The target was the endoribonuclease YoeB from Actinomycetes: MARGNHGVGSRSHPLPTARSRPTPGPWDENAWDDYLWWQAQDRKVLRRINTLLTDIQRNGNDGIGKPEALKHDFAGYWSRRITDEHRLVYKIHANEIRVAACRYHYG

The starting design was a nanobody: QVQLQESGGGLVQAGGSLRLSCAASGRTSSIYIMGWFRQAPGTEREFVAAISWSSGNTYYADSVKGRFTISIDKAKNTVYLQMNSLKPEDTAVYYCAAIALDGGFTPTEYWGQGTQVTVSS

Every structure and outcome described here came from computational prediction, not experiment. Residues are numbered sequentially along each chain, not by an antibody scheme.

The nanobody sat mainly on the target's helices. Its Tyr32 and Ile33 in CDR1, with Ile99, Leu101 and Pro107 in CDR3, covered a hydrophobic patch that included target Trp27, Trp32, Tyr35 and Leu36. CDR2 hydrogen-bonded to target Glu29 and Asp33, and framework Phe37 and Phe47 lay against target Gln39, Ala40 and Arg43. In CDR3, Phe105 reached target Gln57 and Ile97, and Glu109 formed a salt bridge with target Arg43. Each trial was made from, and compared with, the best design so far, called the parent.

## Trial 1

I51M changed a CDR2 isoleucine that only grazed target Leu36. The change was predicted to be beneficial and was carried forward. Methionine touched Leu36 just as lightly, while binder Ser54 lost its hydrogen bond to target Glu29 and binder Leu101 left target Pro26. The contacts did not explain the gain.

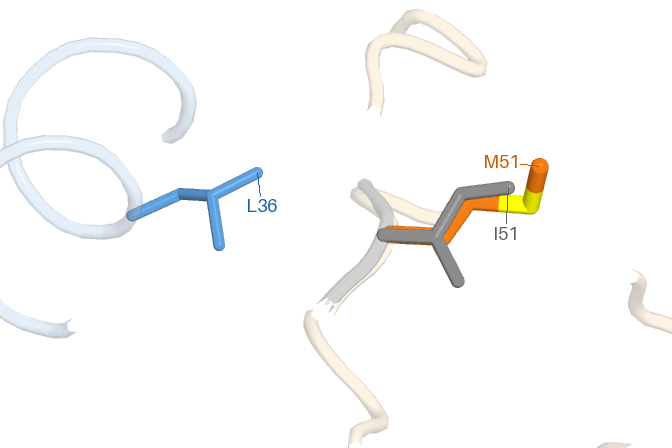
I51M beside target Leu36, with the old side chain in gray, the new one in orange and the target in blue. Dashes in these pictures mark polar contacts in a single prediction; the discussion ignores those that don't recur across predictions.

## Trial 2

Y32L replaced the CDR1 tyrosine resting on target Trp32, and F105M replaced the CDR3 phenylalanine lying against target Gln57 and Ile97. Together they were expected to reduce affinity sharply, and the variant had no reliable pose. Flexible methionine may have filled the phenyl ring's place poorly, but neither change was tested alone.

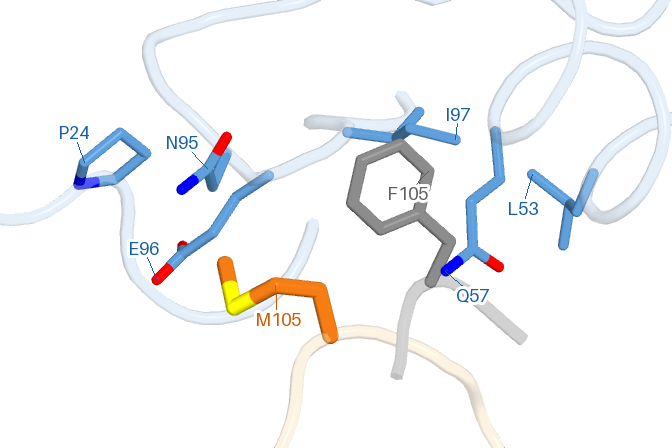
F105M overlaid on the parent's pose, near target Leu53, Gln57 and Ile97.

## Trial 3

E109M removed the CDR3 carboxylate paired with target Arg43. This was predicted to be highly deleterious. Methionine settled against target Gln39 instead, binder Phe37 lost Arg43, and binder Tyr59 lost target Trp37 and Ala40. The salt bridge probably anchored this side of the interface, a job a neutral side chain could not take over.

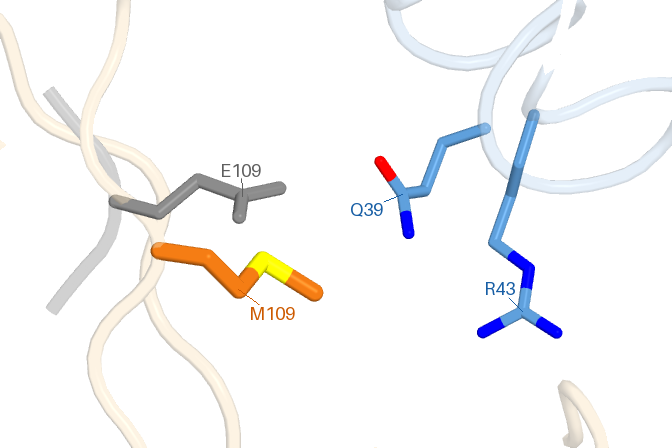
E109M with target Gln39 and Arg43.

## Trial 4

Two CDR2 changes came together: S52N, at a serine brushing target Asp33 and Leu36, and N57G, at an asparagine hydrogen-bonded to Asp33. The pair was predicted to diminish binding. Binder Asn52 took up a hydrogen bond to Asp33, but Gly57 merely skimmed Leu36, and contacts with target Ala40 and Arg43 were lost. Moving the donor, or loosening the loop with glycine, may have shifted the binder.

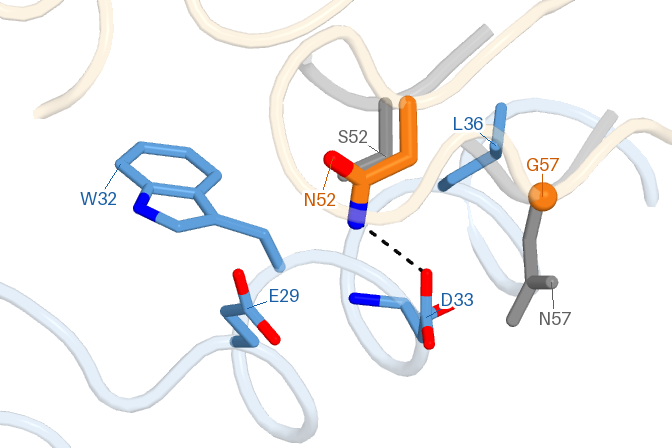
S52N and N57G near target Asp33 and Leu36.

## Trial 5

S54V altered a CDR2 serine in light contact with target Glu29, while F105E replaced the ring against target Gln57 and Ile97. The combination was predicted to be very harmful, and no dependable pose emerged. Placing a charge against hydrophobic Ile97 was a plausible cause, although valine beside the acidic Glu29 could also have contributed.

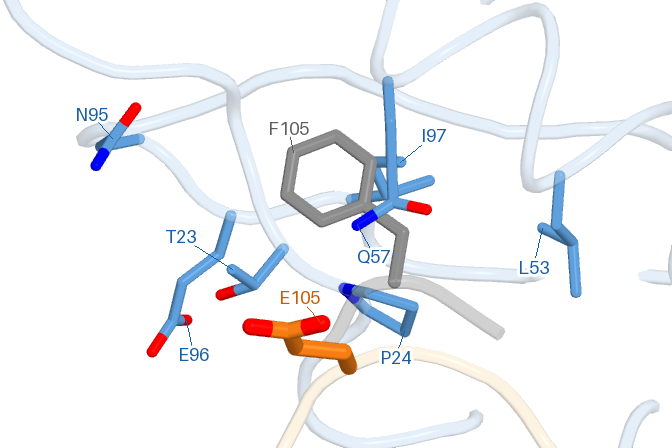
F105E with target Leu53, Gln57, Glu96 and Ile97.

## Trial 6

S52N returned at the serine near target Asp33 and Leu36, now with P107W, at the CDR3 proline nestled among target Trp27, Trp32 and Tyr35. Predicted binding diminished greatly, and the binder could not be placed with confidence. Since Asn52 had allowed a pose in trial 4, tryptophan was the likelier cause. It may have been too bulky for the aromatic cluster, and it gave up proline's restraint on the loop.

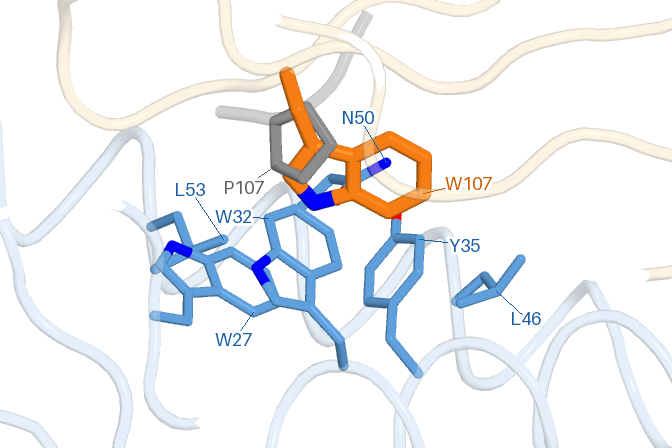
P107W overlaid on the parent's pose, among target Trp27, Trp32 and Tyr35.

## Trial 7

Y59D replaced the CDR2 tyrosine covering target Leu36, Trp37 and Ala40, and L101V shortened the CDR3 leucine on target Trp27 and Trp32. These changes were expected to reduce affinity severely, and the modelled pose was uncertain. Aspartate would have brought charge to a nonpolar patch near target Asp33, and valine might have fallen short of the tryptophans. Their effects could not be separated.

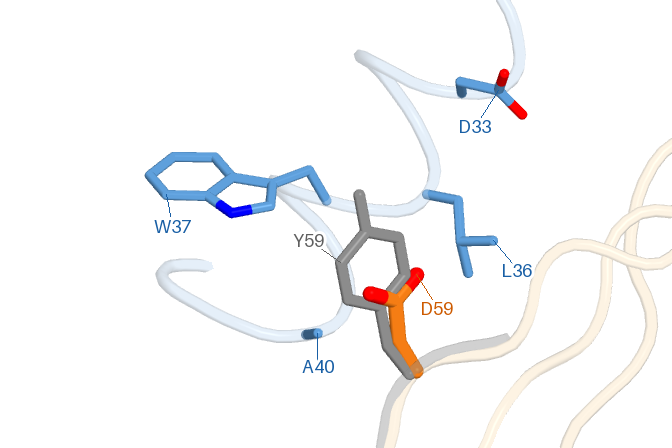
Y59D overlaid on the parent's pose, near target Asp33, Leu36, Trp37 and Ala40.

## Trial 8

Y32W enlarged the CDR1 ring on target Trp32, and S54G removed the CDR2 side chain grazing target Glu29. The pair was predicted to be deleterious. Both new residues kept the old contacts. CDR3 gained others with target Pro26, Trp27 and Trp32, although binder Thr106 lost a hydrogen bond to target Thr54. These shifts offered no clear explanation.

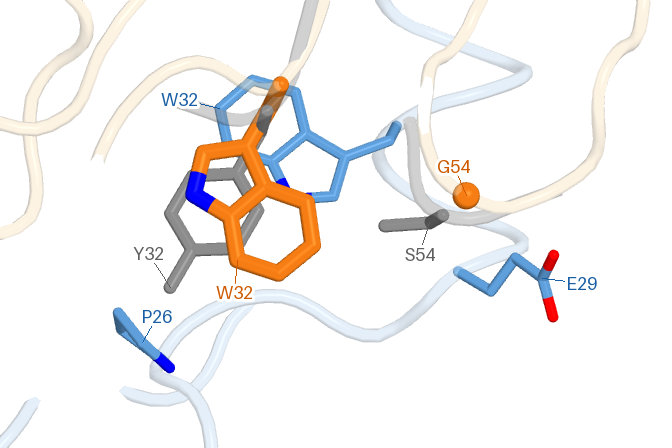
Y32W and S54G with target Pro26, Glu29 and Trp32.

## Trial 9

Y59I changed only the CDR2 tyrosine over target Leu36, Trp37 and Ala40. It was expected to enhance affinity, and this variant became the parent. Isoleucine kept the same partners, while binder Thr106 lost its hydrogen bond to target Thr54. The patch apparently needed hydrophobic cover rather than an aromatic ring, and a compact side chain may have fitted it more comfortably.

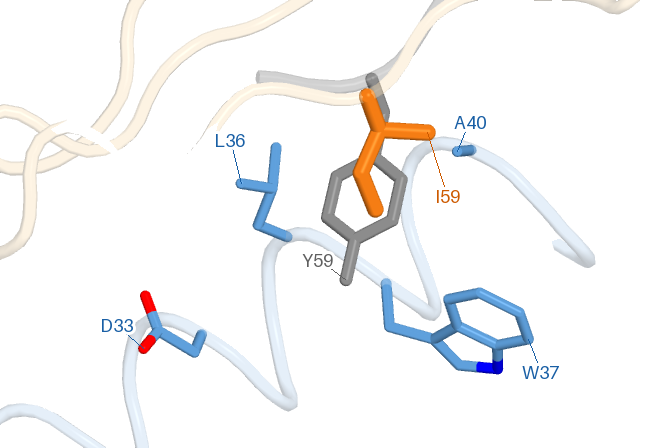
Y59I with target Leu36, Trp37 and Ala40.

## Trial 10

Y32K put a positive charge in place of the CDR1 tyrosine on target Trp32. The change was predicted to be neutral and was not kept. Lysine still lay against the tryptophan, presumably through its aliphatic stem. Binder Ile33 lost contact with that ring, while the backbone of binder Ser55 gained a hydrogen bond to target Glu29.

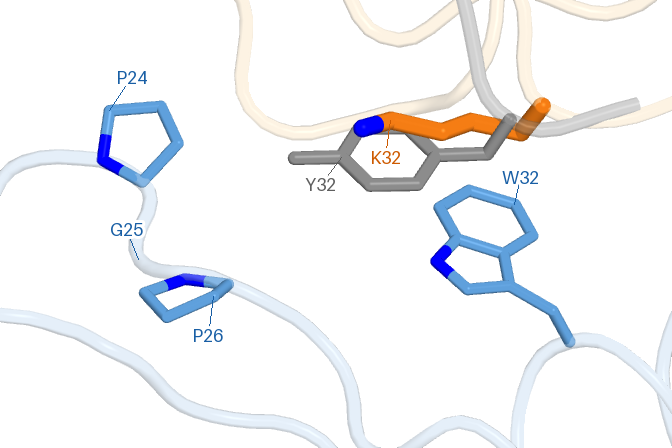
Y32K with target Pro24, Gly25, Pro26 and Trp32.

## Trial 11

S54T added a methyl group to the CDR2 serine at the fringe of target Glu29 and Trp32. It was predicted to be harmless but no help, so serine stayed. Threonine made the same glancing contacts, suggesting that the methyl found little to pack against.

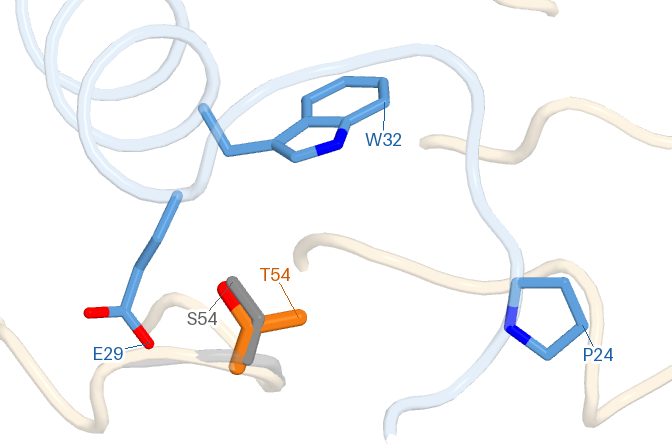
S54T near target Glu29 and Trp32.

## Trial 12

Y32F removed the hydroxyl from the CDR1 ring on target Trp32. Expected affinity was essentially unchanged, and the parent stood. Phenylalanine packed on the same tryptophan, so the hydroxyl seemed dispensable.

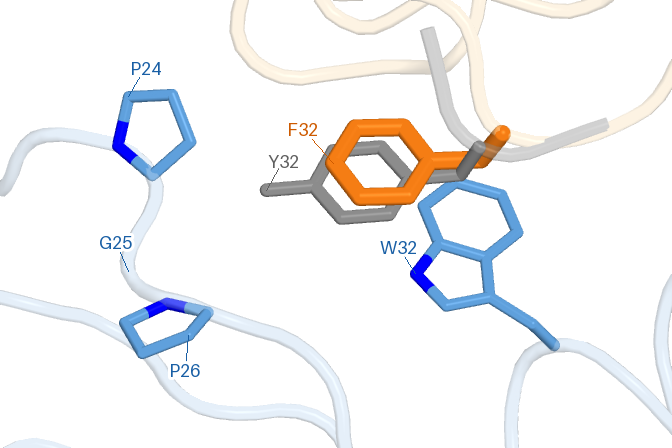
Y32F with target Pro24, Gly25, Pro26 and Trp32.

## Trial 13

S55N lengthened a CDR2 serine that lay against target Glu29 and hydrogen-bonded to target Asp33. This was predicted to be harmful. Asparagine kept the bond to Asp33 but lost the packing on Glu29, and binder Asn57 no longer packed on Asp33. The larger side chain probably held the loop less snugly against the helix.

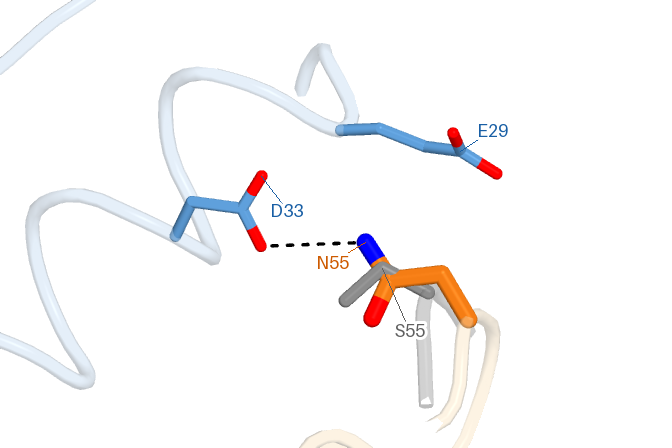
S55N with target Glu29 and Asp33, the parent overlaid on the variant's pose.

## Trial 14

A50I enlarged a CDR2 alanine that barely reached target Leu36 and Gln39, and T106N replaced the CDR3 threonine against target Asn50 and Leu53. Together they were expected to reduce affinity. Binder Ile50 packed on Leu36 and Gln39, but binder Phe37 lost Gln39. Binder Asn106 hydrogen-bonded to target Thr54 and the backbone of target Asn50, yet left Leu53. The new contacts may not have repaid crowding near Gln39 or the lost nonpolar packing.

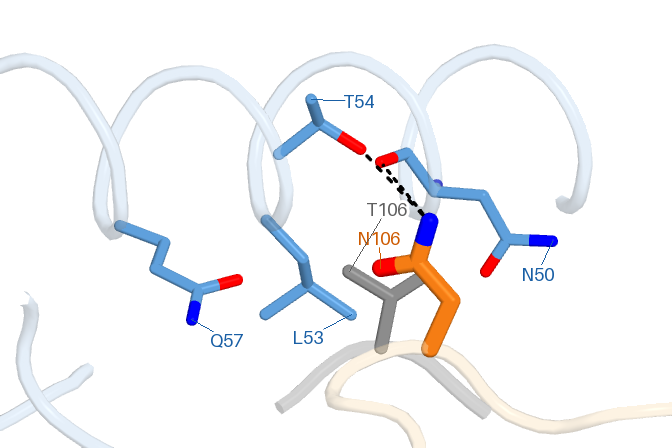
T106N with target Asn50, Leu53, Thr54 and Gln57.

## Trial 15

A50N and T106V revisited the same alanine, near target Leu36 and Gln39, and the same threonine, on target Asn50 and Leu53. This pair was predicted to boost binding, and both changes were carried forward. Binder Asn50 packed on Leu36 and hydrogen-bonded to its backbone and to Gln39. Valine, shaped like threonine but nonpolar, kept the old contacts. Binder Phe105 gained packing on target Pro26 and a backbone hydrogen bond to target Trp27, though binder Leu101 left Trp27. Each new side chain plausibly matched its surroundings better, but neither could be credited alone.

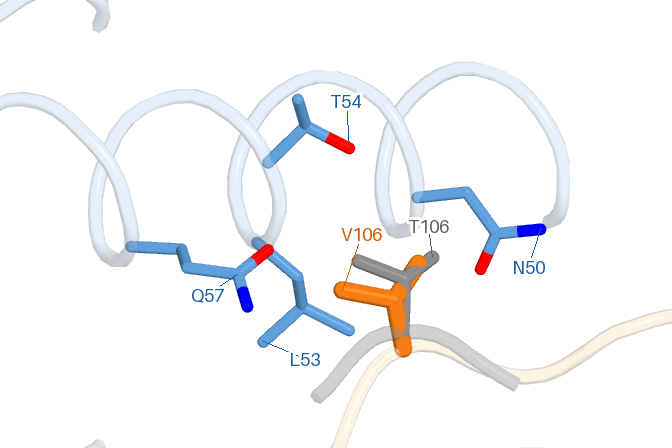
T106V with target Asn50, Leu53, Thr54 and Gln57.

## Trial 16

Y32N swapped the CDR1 tyrosine on target Trp32 for a small amide. The prediction was neutral, and tyrosine was retained. Asparagine both packed on the tryptophan and hydrogen-bonded to it, while binder Asn57 lost packing on target Asp33. As with lysine and phenylalanine, touching the tryptophan seemed possible without tyrosine's particular chemistry.

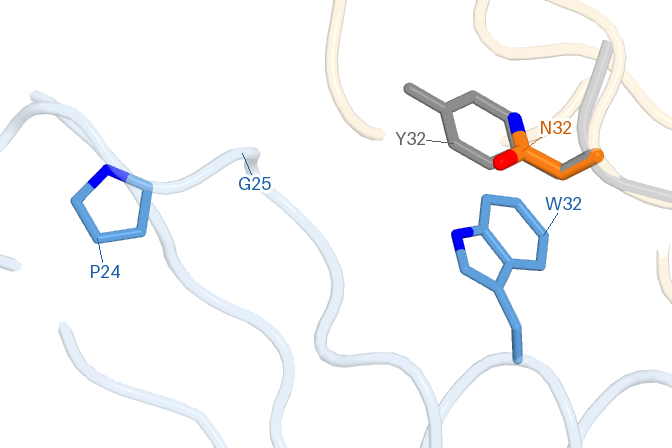
Y32N with target Pro24, Gly25 and Trp32.

## The final design

The best design came from trial 15 and carried A50N, I51M, Y59I and T106V: QVQLQESGGGLVQAGGSLRLSCAASGRTSSIYIMGWFRQAPGTEREFVANMSWSSGNTIYADSVKGRFTISIDKAKNTVYLQMNSLKPEDTAVYYCAAIALDGGFVPTEYWGQGTQVTVSS

Its interface was modelled with confidence, and it was expected to have much greater affinity than the starting design.

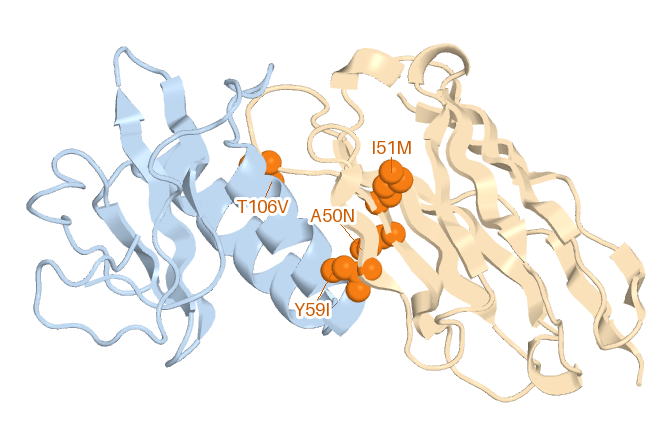
The final complex, with the target in pale blue, the binder in pale orange and the side chains that differ from the start as orange spheres.

## What the target wants

The predictions favored hydrophobic cover of the target's aromatic patch, supplied by binder Ile33, Ile99, Leu101 and Pro107, with Phe105 extending to target Leu53 and Ile97. Large losses accompanied changes at binder positions 101, 105 and 107, though always in paired trials. Isoleucine at binder position 59 suited target Leu36, Trp37 and Ala40. Asparagine at 50 with valine at 106 was preferred to isoleucine with asparagine, and methionine at 51 was favored for unclear reasons.

Among polar contacts, the clearest preference was for an acidic side chain at binder position 109, facing target Arg43. Binder Ser55 and Asn57 provided compact donors for target Asp33. Binder position 32 accepted phenylalanine, lysine or asparagine, and position 54 accepted threonine, all without gain. The predictions argued against losing the salt bridge or enlarging Ser55 and, less directly, against acidic residues at 59 or 105 and bulk at 107.